Interviewer: Which surface of the target does the binder cover?

Designer: A helical face of an Hpt domain-containing protein from Jannaschia, where exposed hydrophobic side chains lie among acidic ones. The binder is an antibody Fv. Structures and changes in binding alike come from computer prediction, with nothing measured in the lab.

Interviewer: Here is the target: MIDTDRLAELESEIGAEDLGFIIAIYLEEADEMLARIDAGLSDEDHARALHFLRSGALNIGLRGVARASAELENSRDVSVPEETARLRTLLEESRVRLGTLLDAA

And here is the starting Fv: VH: EVQLQQSGAELVRPGASVKLSCTASGFNIFVTVIHWVKQRPEQGLEWIGRIFLLLGFIEYDPSFQGKATITADTSSNTAYLELSSLTSEDTAVYYCTRARSPTEQYFDYWGQGTSVTVSS VL: DIQMTQSPASLSASVGETVTITCRASGNIDKNLAWYQQKQGKSPQLLVYNADNLADGVPSRFSGSGSGTQYSLKINSLQPEDFGSYYCQHYDYSSTYTFGGGTKLEVK

Predicted complex (target, then binder):
């Protein structure tokens, strides 16, 4: 779900306050991107949206979101509502887990 | 020490394109928001757009959509501004600048500026 | 989007005078405002951040103030090196970035 080594690396580079803010920005933008996918995108823009979700998630240590986005990027065998529901669930679980980890620190 | 070193002056023809560079030292552009700002002769400052590589965000002021393309390369720690379909309205000094942090988006370091002159 | 109205557009003053430049925002910006100085032929330099915090190395004769929609930059006992242009800037990650129109401070 969460890459705690990656989070520690980022925190050492940018500080805890900025890390928390960056995570909040990613989660907000990811939700907006999922809304765009729900509204309908060209195949090209849909692939770009999934790439954005995967790349950002990897960079900030959201391992579960990154894996799901990568799987969907390679093969979208599910409907758009199923795709976005899966990603939203992972984003919510990640947000809850991050809240626990950042508060414990 | 923090520095932003911009590429040299450009003299270009109308209709051409130009790509300006901004190389950072003393900090990592991957985790920093880099902004571009335009200043025409004897005019004020106009925000062009920004890039935040960590999250993959690139944003433009609506008046620069289709005119400006912002990219960056982490391996060279360099941001780029490409201007297309140049006209006399694009004659200006172009600055790169960094936001102090993602939470405090004021510009604490500025490049020296690159003069672009569009003439026939 | 927040609009910034900076006044005056130009200002003439003598060395030793105290001057005040103002910026008005079209909505509450919660002190997310910076001031920049630009001397002729140079890049802008940060003077004040978060409305009232002086940047490192800025002389104490500069001060920022304000809250809500109205902000000011004050320069006490003007020095020869203070002439140039001044810009306010509202900053917020989730909105567009807006500079005030600038104030050209000239020697009288």

Numbering runs sequentially along each chain, not by an antibody scheme. With binder residues marked VH or VL and target residues unmarked, what touches what?

Designer: In CDR-H2, VH F52, L54 and L55 gather around the target's I22, while VH F57 lies against I25 and E29. In CDR-H1, VH N28, F30 and V31 cover the target's E13, I14 and N59. CDR-H3 meets D18, F21 and I22, and VL Y93 rests on F21 and I25.

Interviewer: The first round is VL S94R, in CDR-L3. What happens?

Designer: It is predicted to strengthen binding. The serine has no steady contact, whereas arginine lies against the target's I25 and forms a salt bridge with E28. A long side chain with a positive tip seems well suited to a hydrophobic spot beside an acid. This becomes the current lead.

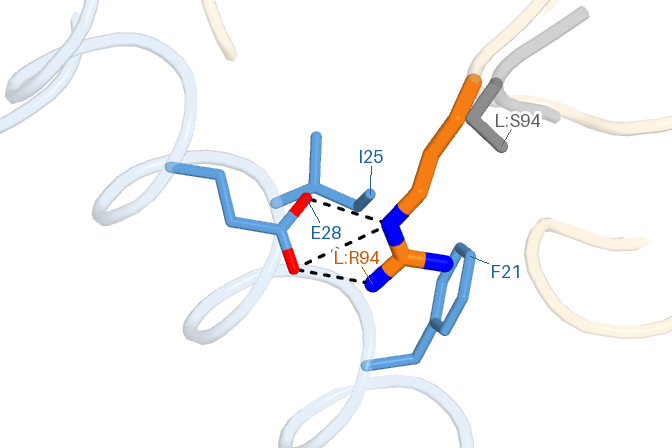
VL S94R near target F21, I25 and E28, with the old side chain gray, the new one orange and target residues blue. In every panel, a dashed line is a polar contact in that particular model; some don't hold up in repeat predictions, and the text doesn't count them.

Interviewer: What about VH F57A+S101T?

Designer: The predicted effect is negative, so neither is kept. Alanine gives up the ring's packing against the target's I25 and E29, and only grazes E29. At VH 101, in CDR-H3, serine and threonine both just brush D18. Lost packing is the likelier cause, though the substitutions are not separated.

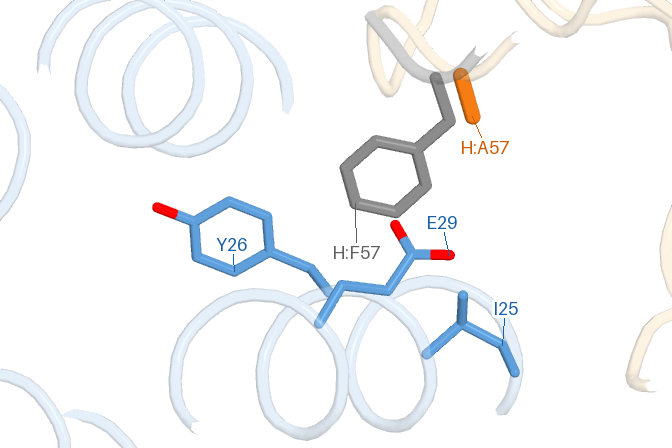
VH F57A with target I25, Y26 and E29.

Interviewer: And VH G56M, in CDR-H2?

Designer: Predicted binding is essentially unchanged. The glycine is only faintly in contact with the target's F52. Methionine reaches S55, but neighboring VH F57 loses its contact with I25, so gain and loss may cancel. Glycine stays.

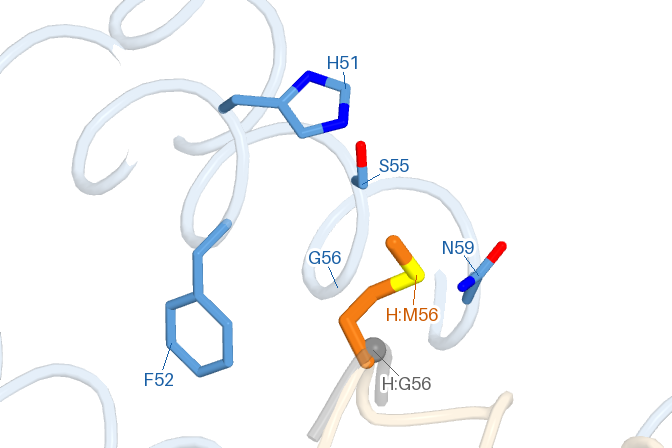
VH G56M with target H51, F52, S55, G56 and N59.

Interviewer: How does VH L54N fare?

Designer: It is predicted to weaken binding sharply. In the current lead, the leucine nestles among the target's L10, I22, N59 and I60, and its backbone hydrogen-bonds to N59. The variant has no reliable binding pose. Asparagine is similar in size but polar, and probably a poor match for those hydrophobic neighbors. It is dropped.

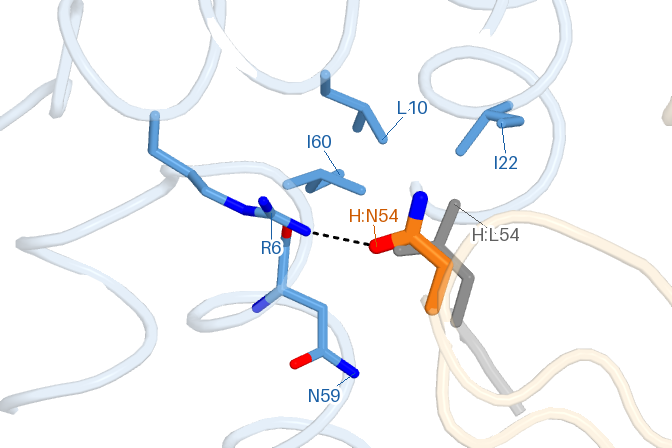
VH L54N with target R6, L10, I22, N59 and I60.

Interviewer: What comes of VH F30Y+L55E?

Designer: The predicted effect is strongly negative, and the pair is discarded. VH F30 normally rests against the target's N59, and VH L55 against I22, I25 and Y26. The variant cannot be placed with confidence. Burying a negative charge on a hydrophobic patch of an acidic surface looks costly, but the tyrosine's added hydroxyl could contribute too.

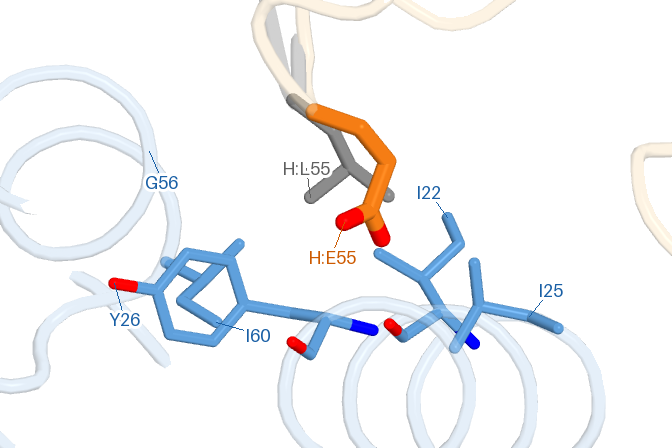
VH L55E, laid onto the earlier design's pose, with target I22, I25, Y26, G56 and I60.

Interviewer: Over on the light chain, what does VL Y93N do?

Designer: It greatly weakens predicted binding, so tyrosine remains. The ring spans the target's F21 and I25, and with asparagine the docking becomes uncertain. I infer that a small amide cannot replace that broad nonpolar contact.

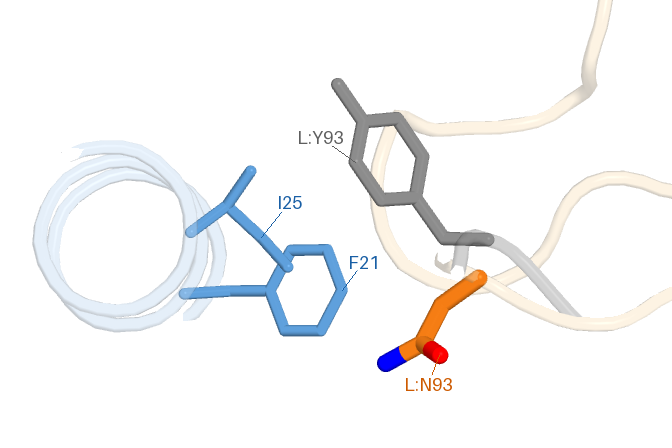
VL Y93N, laid onto the earlier design's pose, with target F21 and I25.

Interviewer: What is the result for VH L54F?

Designer: A large loss of predicted binding, and it is set aside. The leucine's fit among the target's L10, I22, N59 and I60 gives way to no dependable pose. Phenylalanine is hydrophobic too, which suggests that size and shape matter here as well.

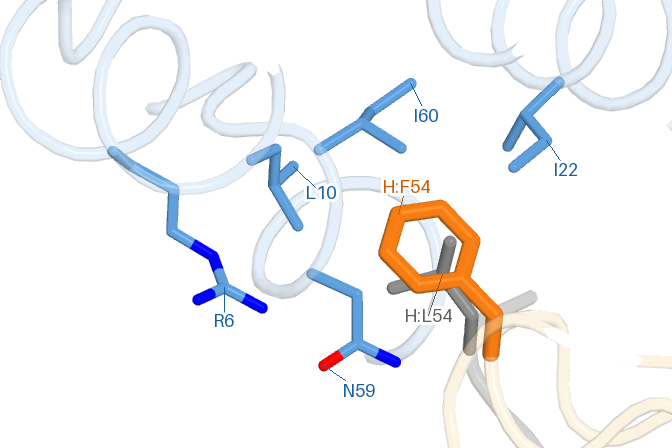
VH L54F with target R6, L10, I22, N59 and I60.

Interviewer: And VH E59N+T103S?

Designer: Together they are predicted to strengthen binding, and both enter the current lead. VH T103, in CDR-H3, hydrogen-bonds to the target's D18 and packs against D18 and F21. Serine loses the packing on D18 but keeps the rest, and adds a backbone hydrogen bond to D18. Dropping the methyl may let the loop settle better. VH 59, in CDR-H2, has no steady contact either way, though removing a negative charge could help near an acidic target. Neither substitution can take the credit alone.

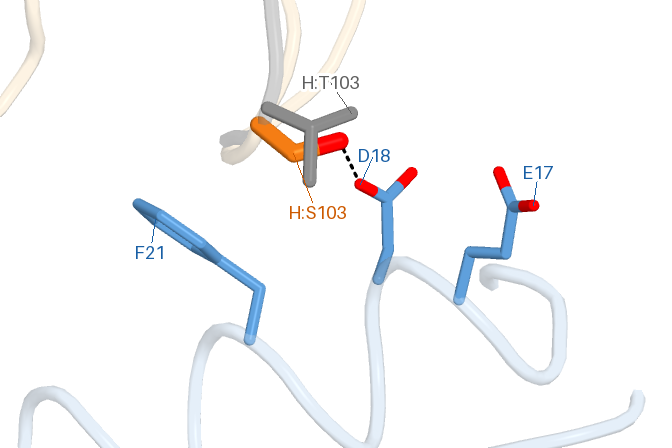
VH T103S with target E17, D18 and F21.

Interviewer: Where does VH F52I lead?

Designer: To weaker predicted binding, so phenylalanine is retained. The ring sits on the target's I22, whereas isoleucine touches I25 instead. Elsewhere, VH F57 gains contact with Y26 and VL Y93 hydrogen-bonds to E28. But CDR-H1 loosens: VH N28 and V31 let go of E13, and VH F30 leaves N59. The Fv seems to shift, giving up more than it gains.

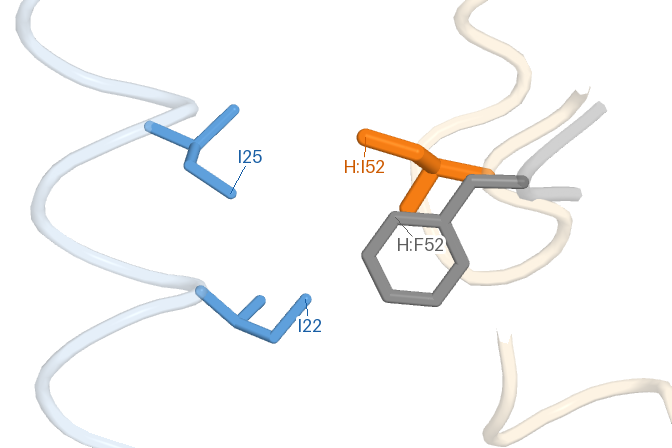
VH F52I with target I22 and I25.

Interviewer: What does VH L54F do in the current lead?

Designer: The predicted effect is again strongly negative, and leucine stays. This time there is a pose to inspect. The ring touches the same target residues as leucine and keeps the backbone hydrogen bond to N59, yet VH N28 and V31 lose E13, and VH F30 loses N59. The extra bulk may prop CDR-H1 away from the surface.

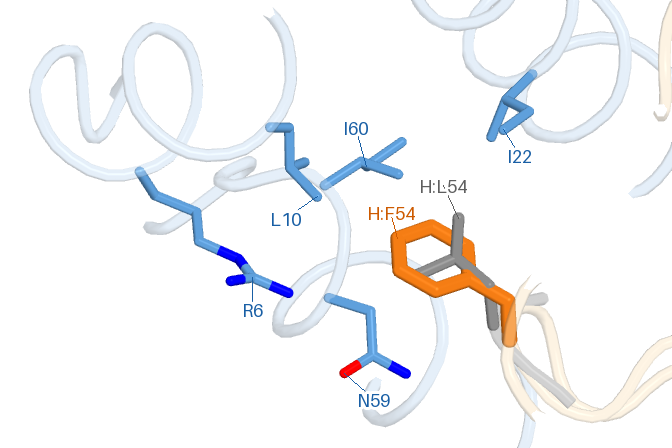
VH L54F with target R6, L10, I22, N59 and I60.

Interviewer: How about VH G56Q+VL R94L?

Designer: That combination is predicted to weaken binding and is not carried forward. Glutamine only skims the target's H51, F52 and S55, little more than glycine does. Leucine at VL 94 still touches I25 but cannot form the salt bridge with E28. Losing that bridge is a plausible cause, although the glutamine may share responsibility.

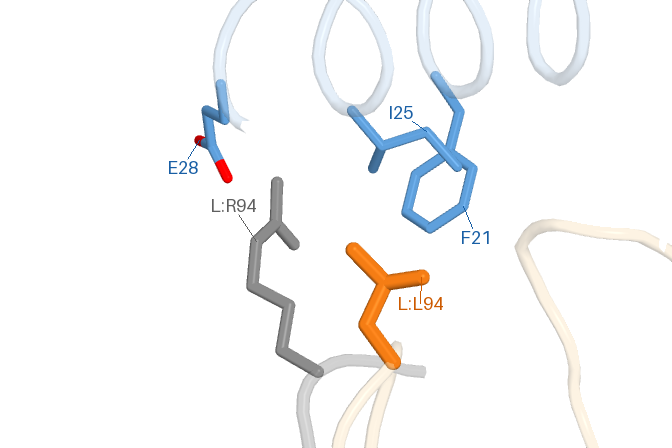
VL R94L with target F21, I25 and E28.

Interviewer: What happens with VH F57I?

Designer: The predicted effect is positive, and this becomes the current lead. By now the phenylalanine lies against the target's I25, E29 and F52. Isoleucine keeps only E29, and VH L54 also loses touch with I60. The contacts do not explain the gain.

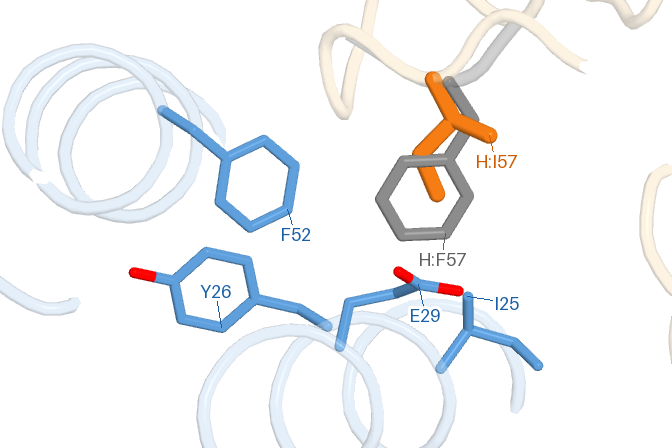
VH F57I with target I25, Y26, E29 and F52.

Interviewer: And VH L54Y?

Designer: Predicted binding falls steeply, so it is not adopted. Tyrosine adds hydrogen bonds to the target's R6 and the backbone of N59, and packs against R6, L10 and N59. However, it loses leucine's contact with I22, while VH N28 parts from E13 and VH F30 from N59. As with phenylalanine, a ring here appears to disturb CDR-H1, and the new hydrogen bonds do not compensate.

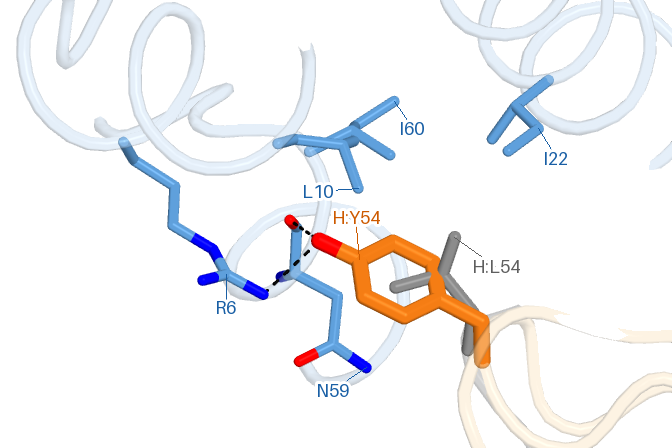
VH L54Y with target R6, L10, I22, N59 and I60.

Interviewer: What about VH L54F+L55R?

Designer: The pair is predicted to weaken binding severely, and both leucines remain. In the current lead, VH L54 touches the target's L10, I22 and N59, and VH L55 covers I25 and Y26. The variant finds no convincing pose. Since VH L54F is so damaging alone in earlier rounds, this says little about the arginine.

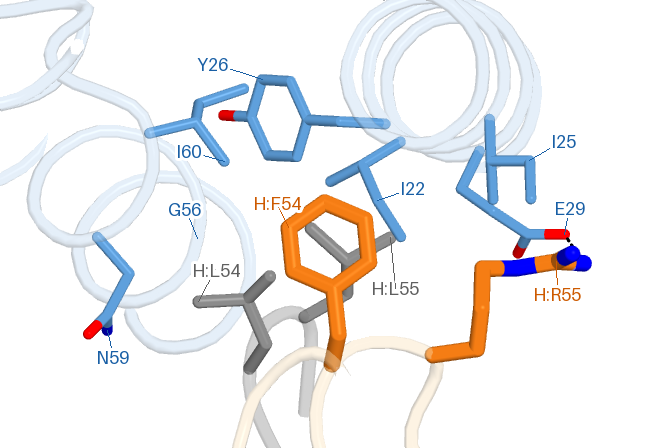
VH L54F+L55R with target I22, I25, Y26, E29, G56, N59 and I60.

Interviewer: What does VH I57H bring?

Designer: No clear change in predicted binding. Histidine packs against the target's E29, as isoleucine does, and adds a hydrogen bond to it, but VH L55 loses contact with Y26. The trade may simply be even, and isoleucine stays.

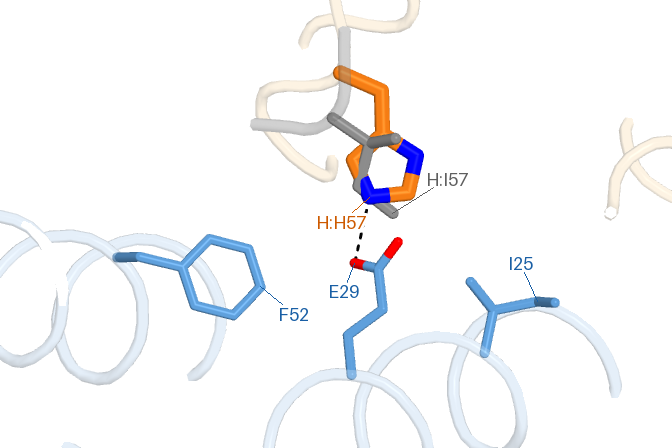
VH I57H with target I25, E29 and F52.

Interviewer: Which design is best overall?

Designer: The one carrying VL S94R and VH F57I+E59N+T103S. It is predicted to bind far more strongly than the start, with a confidently modelled interface.

Its sequence is: VH: EVQLQQSGAELVRPGASVKLSCTASGFNIFVTVIHWVKQRPEQGLEWIGRIFLLLGIINYDPSFQGKATITADTSSNTAYLELSSLTSEDTAVYYCTRARSPSEQYFDYWGQGTSVTVSS VL: DIQMTQSPASLSASVGETVTITCRASGNIDKNLAWYQQKQGKSPQLLVYNADNLADGVPSRFSGSGSGTQYSLKINSLQPEDFGSYYCQHYDYRSTYTFGGGTKLEVK

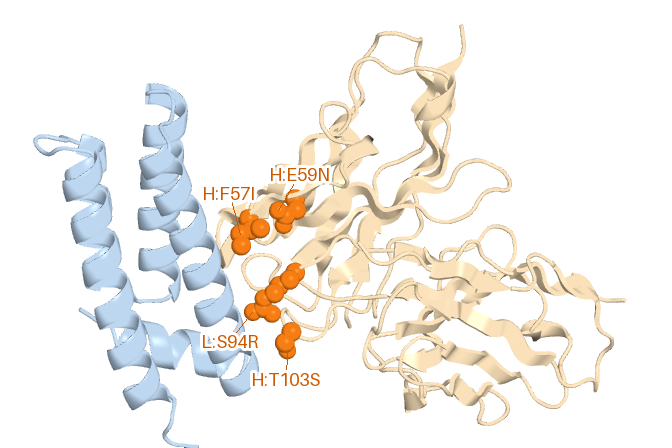
The whole final complex, with the target pale blue, the binder pale orange and side chains that differ from the start as orange spheres.

Interviewer: So what does this target want from a binder?

Designer: The predictions favor well-fitted hydrophobic cover in the center. That means leucine at VH 54 against the target's L10, I22 and N59, phenylalanine at VH 52 on I22, and tyrosine at VL 93 across F21 and I25. Leucine at VH 55 suits I25 and Y26, though it is never changed alone.

Around that center, they favor partners for the target's acids: arginine at VL 94 for E28, and VH N28 holding E13. Serine at VH 103 for D18 is favored in combination with a neutral VH 59. Beside E29, isoleucine and histidine serve about equally at VH 57, while the longer side chains tried at VH 56 show no benefit.

The things to avoid are asparagine or an aromatic ring at VH 54, a small polar residue at VL 93, and probably an acid at VH 55 or alanine at VH 57. Be wary of new contacts that cost CDR-H1 its hold on the target's E13 and N59, because here that trade consistently goes with weaker predicted binding.